An isoleucine on a strand of the Mycobacterium tuberculosis oxidoreductase, flanked by a proline and a phenylalanine, marked the site addressed by an 89-residue minibinder. All structures and outcomes described here were computed from models of the interface, and none was measured.

The target sequence was: MPALLRGLARSGRDRSAFEVSCEVMVATGADDAELAAACTATRKQIAFYGSTPAYRKVLEQHGWGDLHPELHRLSKLGEWEAMGGLIDDEMLGAFAVVGPVDTIAGALRNRCEGVVDRVLPIFMAASQECINAALQDFRR

The starting binder sequence was: SQEDVEDQFDELEREFYFIEGSTSPHFSPNMRDLIERAKRLIKRIKELLDGDDKDDETLEEIERMIAELQELMKKLMKELHKKYGVDIR

This is the structural model for those sequences.
Amino acid sequence: MPALLRGLARSGRDRSAFEVSCEVMVATGADDAELAAACTATRKQIAFYGSTPAYRKVLEQHGWGDLHPELHRLSKLGEWEAMGGLIDDEMLGAFAVVGPVDTIAGALRNRCEGVVDRVLPIFMAASQECINAALQDFRR
Amino acid sequence: SQEDVEDQFDELEREFYFIEGSTSPHFSPNMRDLIERAKRLIKRIKELLDGDDKDDETLEEIERMIAELQELMKKLMKELHKKYGVDIR
Repeated sequence: MPALLRGLARSGRDRSAFEVSCEVMVATGADDAELAAACTATRKQIAFYGSTPAYRKVLEQHGWGDLHPELHRLSKLGEWEAMGGLIDDEMLGAFAVVGPVDTIAGALRNRCEGVVDRVLPIFMAASQECINAALQDFRR
Repeated sequence: SQEDVEDQFDELEREFYFIEGSTSPHFSPNMRDLIERAKRLIKRIKELLDGDDKDDETLEEIERMIAELQELMKKLMKELHKKYGVDIR
């Protein structure tokens, strides 16, 4: 569940559509090195959001509320690398879809089908080629 | 209050930089325009927040600029969903 972002349909003035949508962070790569770099970048973004007062409630809902004060403190010091280091694999998987490019479409469907109608995947540190490959199953 | 204004801006700025840093360069020209306008607002808000006490007129101006930044972010997200959103159904 991509708890970092809100659904688009709830914020719009145009009420003719009843689509539900959300944003999901995606960490992917064409090889292990690109995937690792994407995961590192994604951890930093999770940590960045987790440092905000609004996101504290989300962390608490997962039982990670104790992490917020340290993330907040580090953010005020500009310690972005250290902040990313506080995000373990369980947290990464809770807030992002992670895997090789050929697994991303299925993982997005598995996580979001029946919950929302549309998803905006937010890629971190991914080349355009990698993004295109990851989303190929959704395009015509 | 000044504290409420600062907290609201801090959260909005963090959300903006999340979106800006989230993908390599596939922002459309329209999206890039929205991003540059947002950056200019962020810079101006920071300049007004720099310093000690803020009078009510200054806080009111910052609030208007925060509202404008919120609208730019909504437009940017709408454009991103339109161009890059995928149908999960």

In the starting model, F18 of the binder's first helix lay against that isoleucine, target I122, and against target L5, M25, Q45 and Y49. The binder's third helix met target E23 and L120, while its tail paired with the backbone of target D117 and V119. Each trial mutated the best binder found up to that point, called the baseline.

Predicted binding after F18L remained comparable, and the starting design stayed as the baseline. The smaller leucine in the first helix kept target Q45, Y49 and I122, gave up L5 and M25, and reached M124. One set of nonpolar contacts may have compensated for the other.

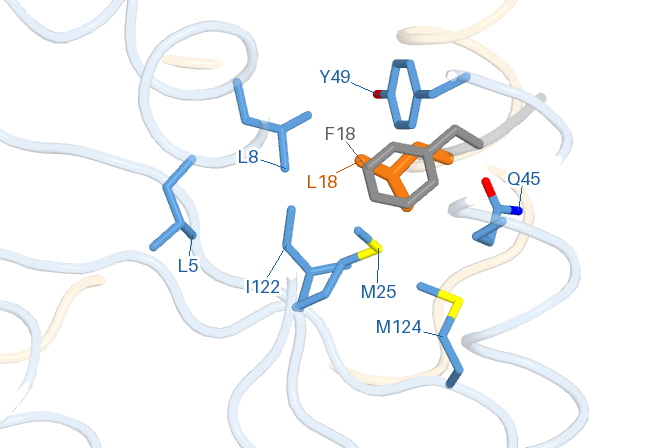
F18L is shown with the old side chain in gray, the new one in orange, and target residues including M25, Y49, I122 and M124 in blue. Dashes in these pictures mark polar contacts in a single prediction; some don't hold up in repeat predictions, and the text doesn't count them.

P25F strengthened predicted binding and was carried forward. The proline, in the loop after the first helix, had made no lasting contact, whereas phenylalanine rested on target L120 and I122. Binder R14 and S24 also gained hydrogen bonds to the backbone of target F48 and F123, respectively. The ring probably helped by covering nonpolar strand side chains that proline could not reach.

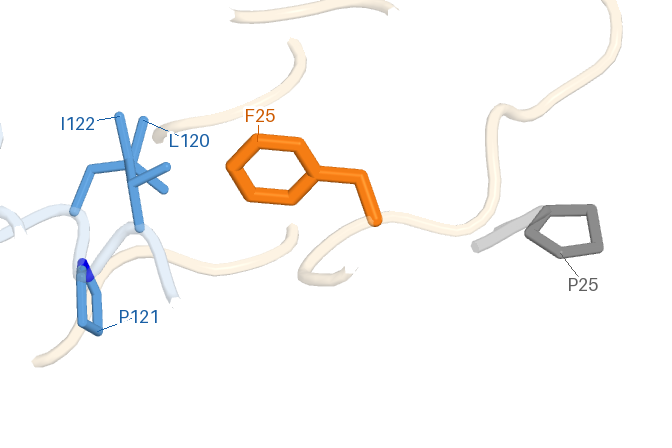
P25F is shown near target L120, P121 and I122, with the old binder laid onto the new pose.

The next trial examined R89M, which left modelled binding unaffected and was not kept. At the binder's C-terminus, arginine had only grazed target R109. Methionine lay against target E113 instead, while binder I88 lost contact with target F138, an exchange that apparently offered no net benefit.

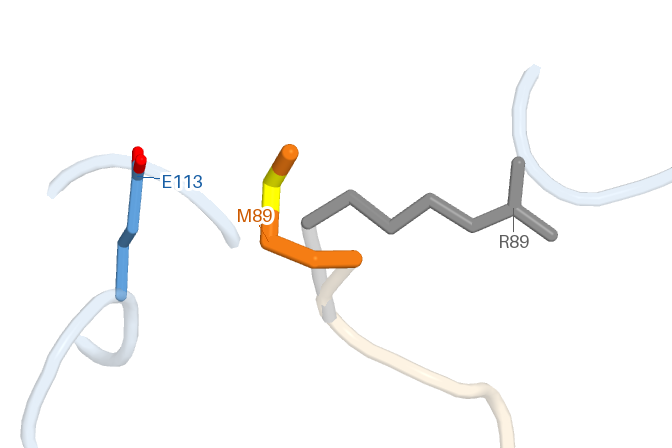
R89M is shown beside target E113.

For the variant with S22F and H81W, predicted affinity held steady, and the baseline stood. In the third helix, tryptophan gave up the histidine's hydrogen bonds to target E23 and R118 but spread across S21, C22, R118, V119 and L120. Binder F22 in the loop, like the serine before it, only skimmed the target. Broader packing may have offset the lost polar contacts, although the two mutations were not separated.

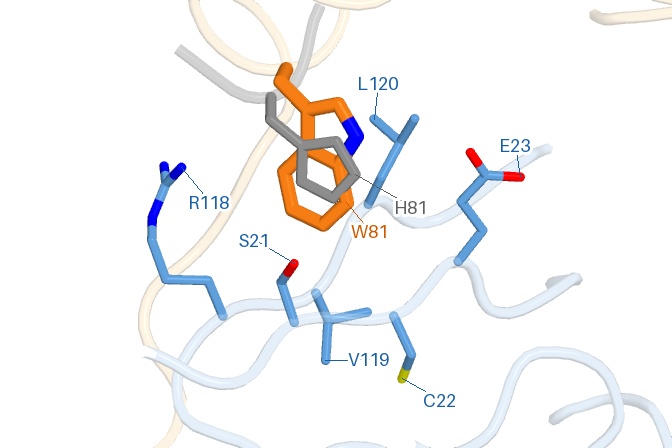
H81W is shown among target S21, C22, E23, R118, V119 and L120.

The Y84T variant was predicted to perform worse than the baseline and was set aside. Near the end of the third helix, threonine packed against target L120, where tyrosine had merely brushed V119, L120 and P121. However, binder R14 and S24 lost their hydrogen bonds to the target backbone. The large ring may therefore have mattered more for positioning the binder than for direct contact.

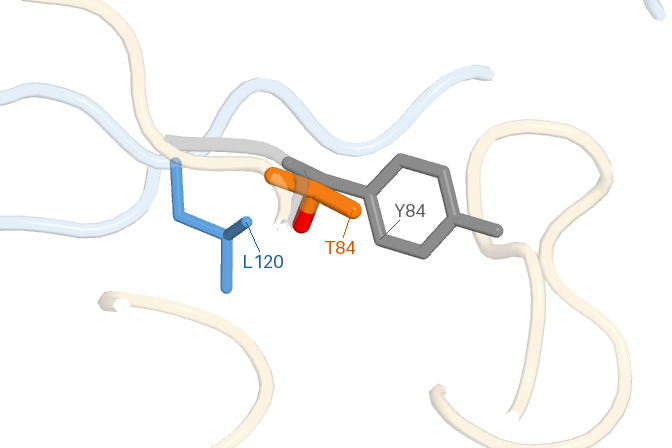
Y84T is shown beside target L120.

With L80Y and R89F, the design looked like a far worse binder in the prediction, and neither mutation was kept. Tyrosine in the third helix met target L120 more fully than leucine had, and the terminal phenylalanine lay on target E113. Elsewhere, binder D7 parted from target P53, binder V86 lost its packing on target V119, and binder S24 lost its bond to target F123. Binder D87 also approached the like-charged target E19. The added bulk may have unsettled the wider interface.

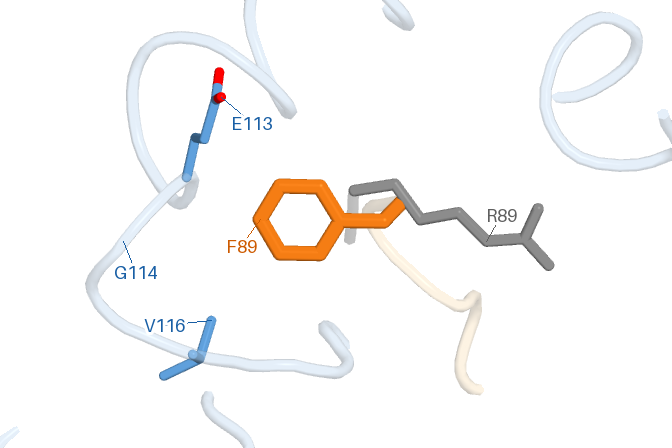
R89F is shown near target E113, G114 and V116.

Computed binding after E36R and K54L remained comparable, so the baseline was unchanged. These positions, in the second helix and the loop following it, had no persistent contact with the target before or after mutation, which plausibly explains why even a charge reversal made little difference.

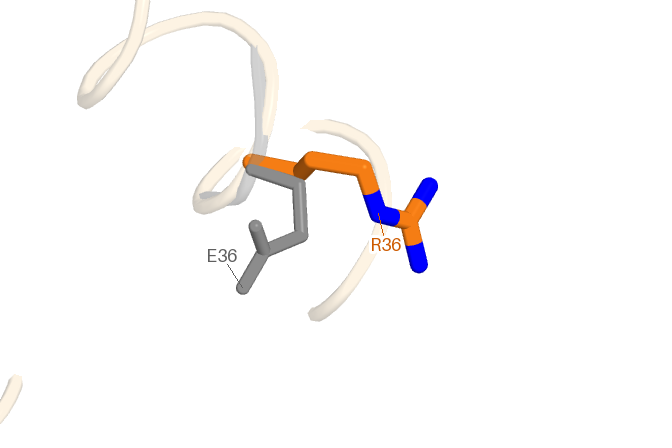
E36R is shown, with no target residue close enough to be drawn.

Together, R14A and R89A left predicted binding essentially unchanged and were not adopted. In the first helix, A14 lost the arginine's hydrogen bonds to target F48 and S51 but packed against F48 and Y49, while the terminal A89 just reached target D117. Binder T23 and K82 gained backbone hydrogen bonds to target F123 and R118, respectively, and the tail's packing shifted. Neither arginine seemed indispensable, perhaps because these new contacts compensated.

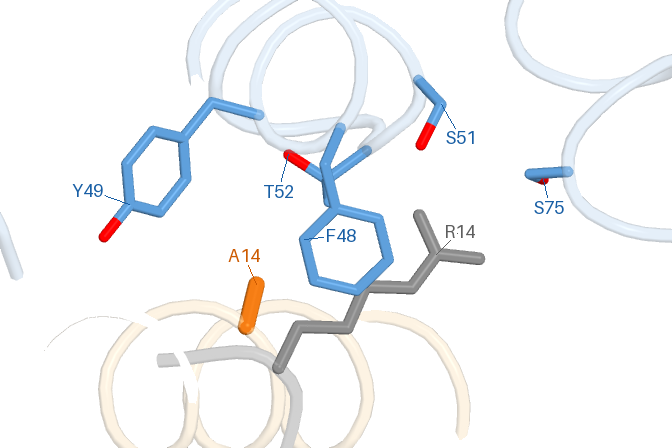
R14A is shown near target F48, Y49, S51, T52 and S75.

Another trial examined M77E with D87W; predicted binding was diminished, and the pair was dropped. Methionine in the third helix had rested on target E23. Glutamate formed a salt bridge with target R6 but put a negative charge next to E23. In the tail, tryptophan replaced glancing contacts with packing on target E19, D117 and R118, while binder R14 lost its bonds to target F48 and S51. Charge repulsion may have contributed, but neither mutation was tested alone.

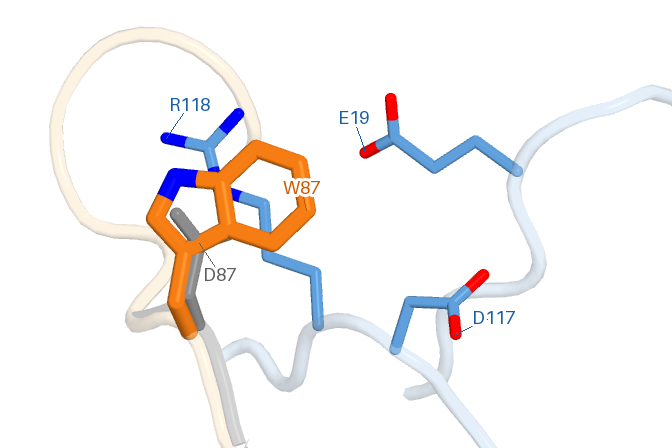
D87W is shown beside target E19, D117 and R118.

For the variant with D10K and F25Y, computed affinity declined, and the baseline was retained. Position 10 in the first helix held no stable contact with either side chain. In the loop, tyrosine kept target L120, exchanged I122 for F123, and hydrogen-bonded to the backbone of P121. Binder D7 lost target P53, and binder R14 lost its bond to target F48. Accommodating the hydroxyl may have drawn the ring off I122, though an effect of D10K could not be excluded.

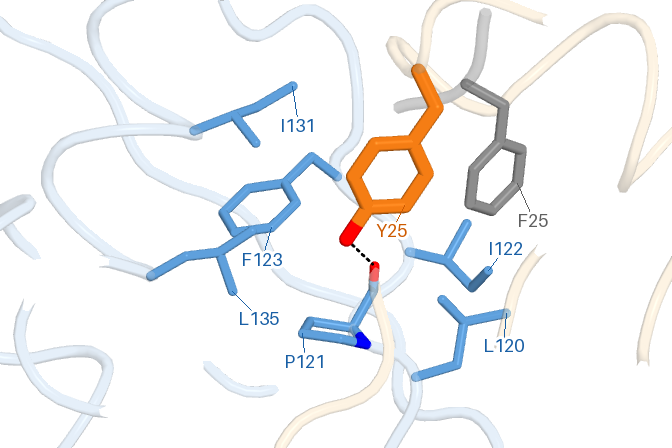
F25Y is shown among target residues including L120, P121, I122 and F123.

The variant with S24A and H81T performed worse than the baseline in the prediction and was discarded. Alanine, having no hydroxyl, lost the loop serine's hydrogen bond to the backbone of target F123. Threonine kept the backbone bond to target R118 but lost the histidine's bond to E23 and its packing on S21, C22, E23 and L120. Both sites thus shed contacts without replacement, a likely reason for the decline.

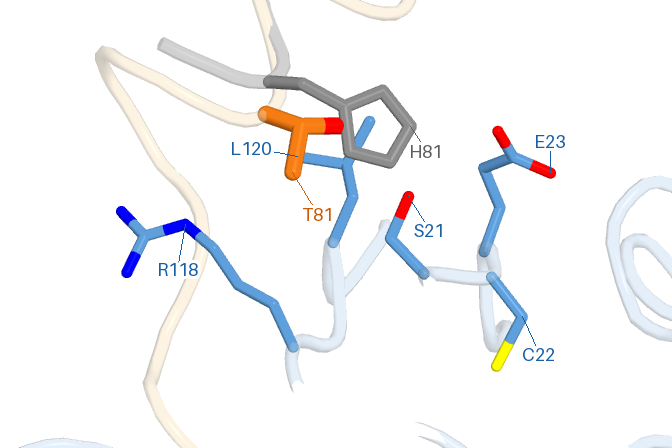
H81T is shown near target S21, C22, E23, R118 and L120.

With S22N and H81T, the modelled design looked like a better binder and became the baseline. Asparagine hydrogen-bonded to the backbone of target F123, which S22 had scarcely touched, while binder S24 lost its own bond there. Threonine packed against target R118 and kept its backbone bond to it, and binder K82 gained one too. Since H81T also appeared in the preceding trial, the partner mutation seemed to decide the outcome, possibly by preserving a link between the loop and the target strand.

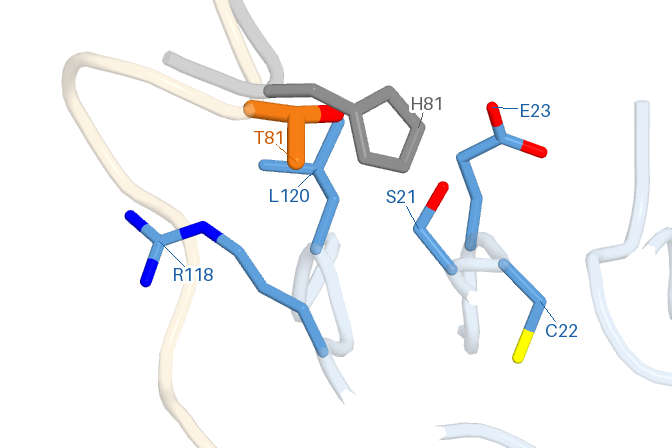
H81T is shown with target R118, L120, S21, C22 and E23 around it.

Predicted binding after V86G deteriorated sharply, and valine was retained. This tail residue had paired with the backbone of target V119 and laid its side chain on F138. Glycine paired with target P121 instead, and the binder adopted a different pose. Valine favors extended backbones and supplies nonpolar bulk, so a flexible glycine probably let the tail slip out of register.

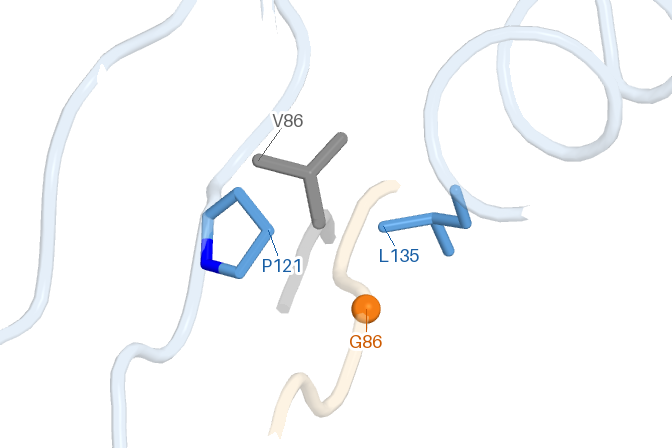
V86G is shown near target P121 and L135, with the old binder laid onto the new pose.

Combining N22F with L80A greatly weakened predicted binding, and neither was carried forward. Phenylalanine traded the loop's hydrogen bond to target F123 for packing on I122, while A80, like leucine, only grazed target L120. Binder T81 lost its packing on target R118, binder D87 its salt bridge to that arginine, and binder I88 its packing on target D117. Because F22 had been tolerated earlier, albeit in another background, the leucine may have been supporting the third helix and tail.

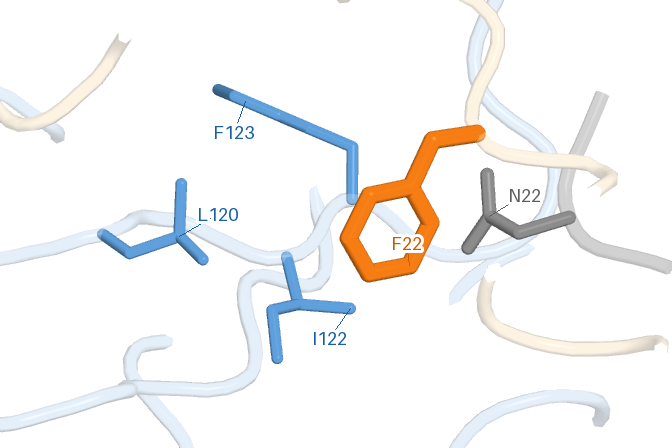
N22F is shown beside target L120, I122 and F123.

A further trial examined E11M with E15H, which enhanced modelled binding and entered the baseline. Both lay in the first helix. E11 had hardly reached target A54, whereas methionine settled among L5, Y49, T52, A54 and Y55, a largely nonpolar patch suited to its flexible, uncharged chain. Histidine gave up the glutamate's salt bridge to target R6 and its contact with Y49, but packed against and hydrogen-bonded to E23. Either mutation, or both, could have supplied the gain.

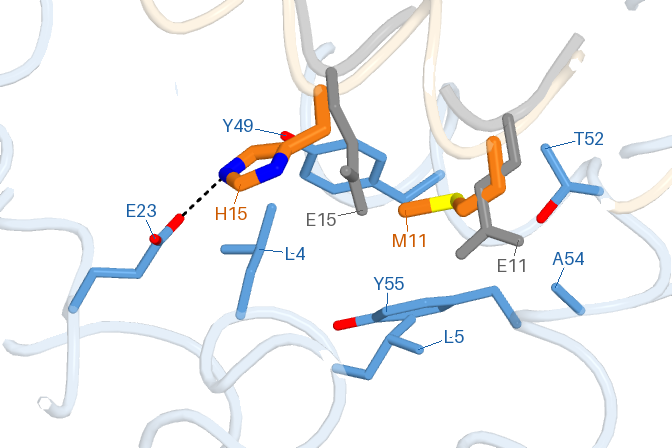
E11M and E15H are shown among target residues including L5, E23, Y49, T52, A54 and Y55.

For the variant with F18L and L72I, predicted affinity declined, and the baseline stood. L18 kept target Q45, I122 and M124 but lost M25, this time with no new partner, although binder I88 gained target F138. Position 72 in the third helix made no lasting target contact in either form. As F18L alone had been neutral in the starting design, the loss could reflect either the altered background or an effect of L72I within the binder.

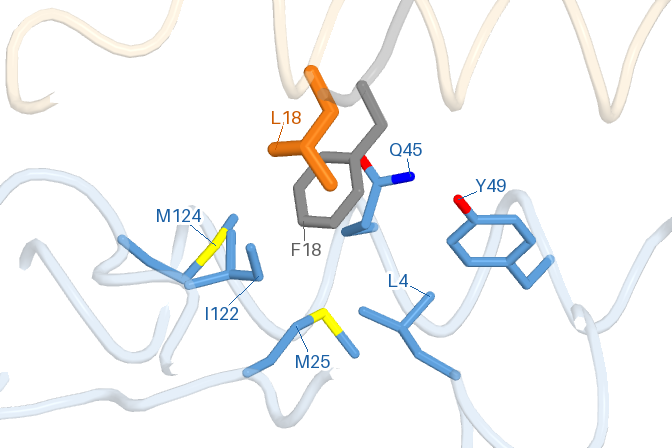
F18L is shown near target residues including M25, Q45, I122 and M124.

The N22Q variant was predicted to perform on par with the baseline and was not adopted. The longer glutamine lost the hydrogen bond to the backbone of target F123 and leaned on I122 instead. That bond therefore seemed replaceable, at least in this background.

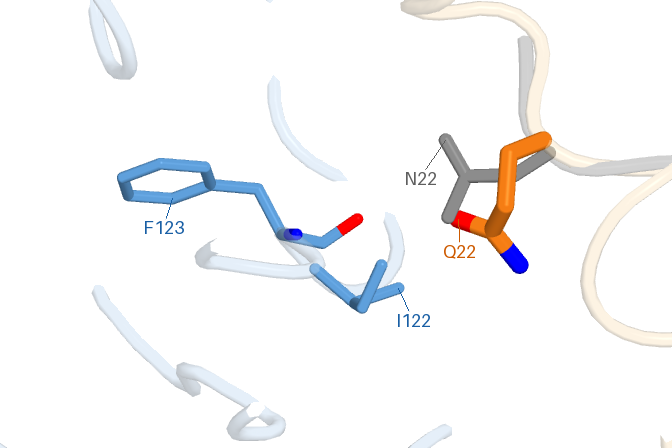
N22Q is shown beside target I122 and F123.

With F25A and L80A, the computed design looked like a far worse binder and was rejected. A25 lost the ring's contacts with target L120 and I122, while position 80 remained in marginal contact with L120. Binder N22 lost its bond to target F123, and binder I88 exchanged packing on target D117 for F138. Binder I19 gained contact with target I122, evidently without making up the loss. Removing the ring was a likely cause, given the gain from P25F, but L80A had also been part of an earlier steep decline.

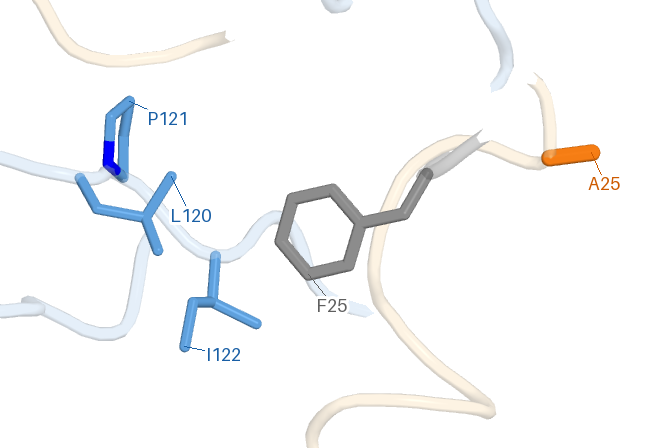
F25A is shown near target L120, P121 and I122.

The best design overall carried E11M, E15H, S22N, P25F and H81T. It was predicted to bind far better than the starting design, and its interface was modelled with confidence.

Its sequence was: SQEDVEDQFDMLERHFYFIEGNTSFHFSPNMRDLIERAKRLIKRIKELLDGDDKDDETLEEIERMIAELQELMKKLMKELTKKYGVDIR

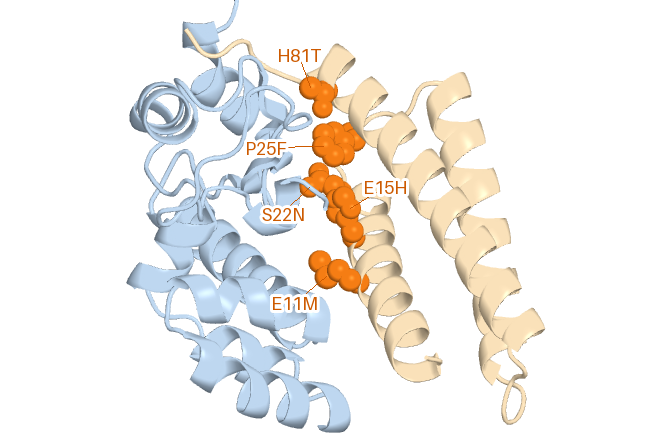
The whole final complex is shown with the target in pale blue, the binder in pale orange, and the side chains that differ from the start as orange spheres.

The predictions favored a binder that covered the target's nonpolar patches and paired with its backbone. The clearest preferences, each isolated by a single mutation, were phenylalanine at binder position 25, over target L120 and I122, and valine at position 86, paired with target V119 and packed against L135 and F138. In the first helix, the favored combination placed methionine at 11 near target Y49 and Y55 and a hydrogen-bonding histidine at 15 beside target E23, with the ring of binder F18 reaching target M25. An amide side chain suited position 22, alongside threonine at 81. Binder T81, K82, G85 and D87 engaged target R118, and binder I88 supplied nonpolar bulk against target L108, C112 and V119.

Binder positions 14, 36, 54 and 89 tolerated at least some substitutions without predicted gain. The models disfavored glycine at 86 and threonine at 84. Less certainly, because the mutations came in pairs, they also disfavored alanine or tyrosine at 25, an acid at 77 next to target E23, and replacement of binder L80 with either a much smaller or a larger side chain.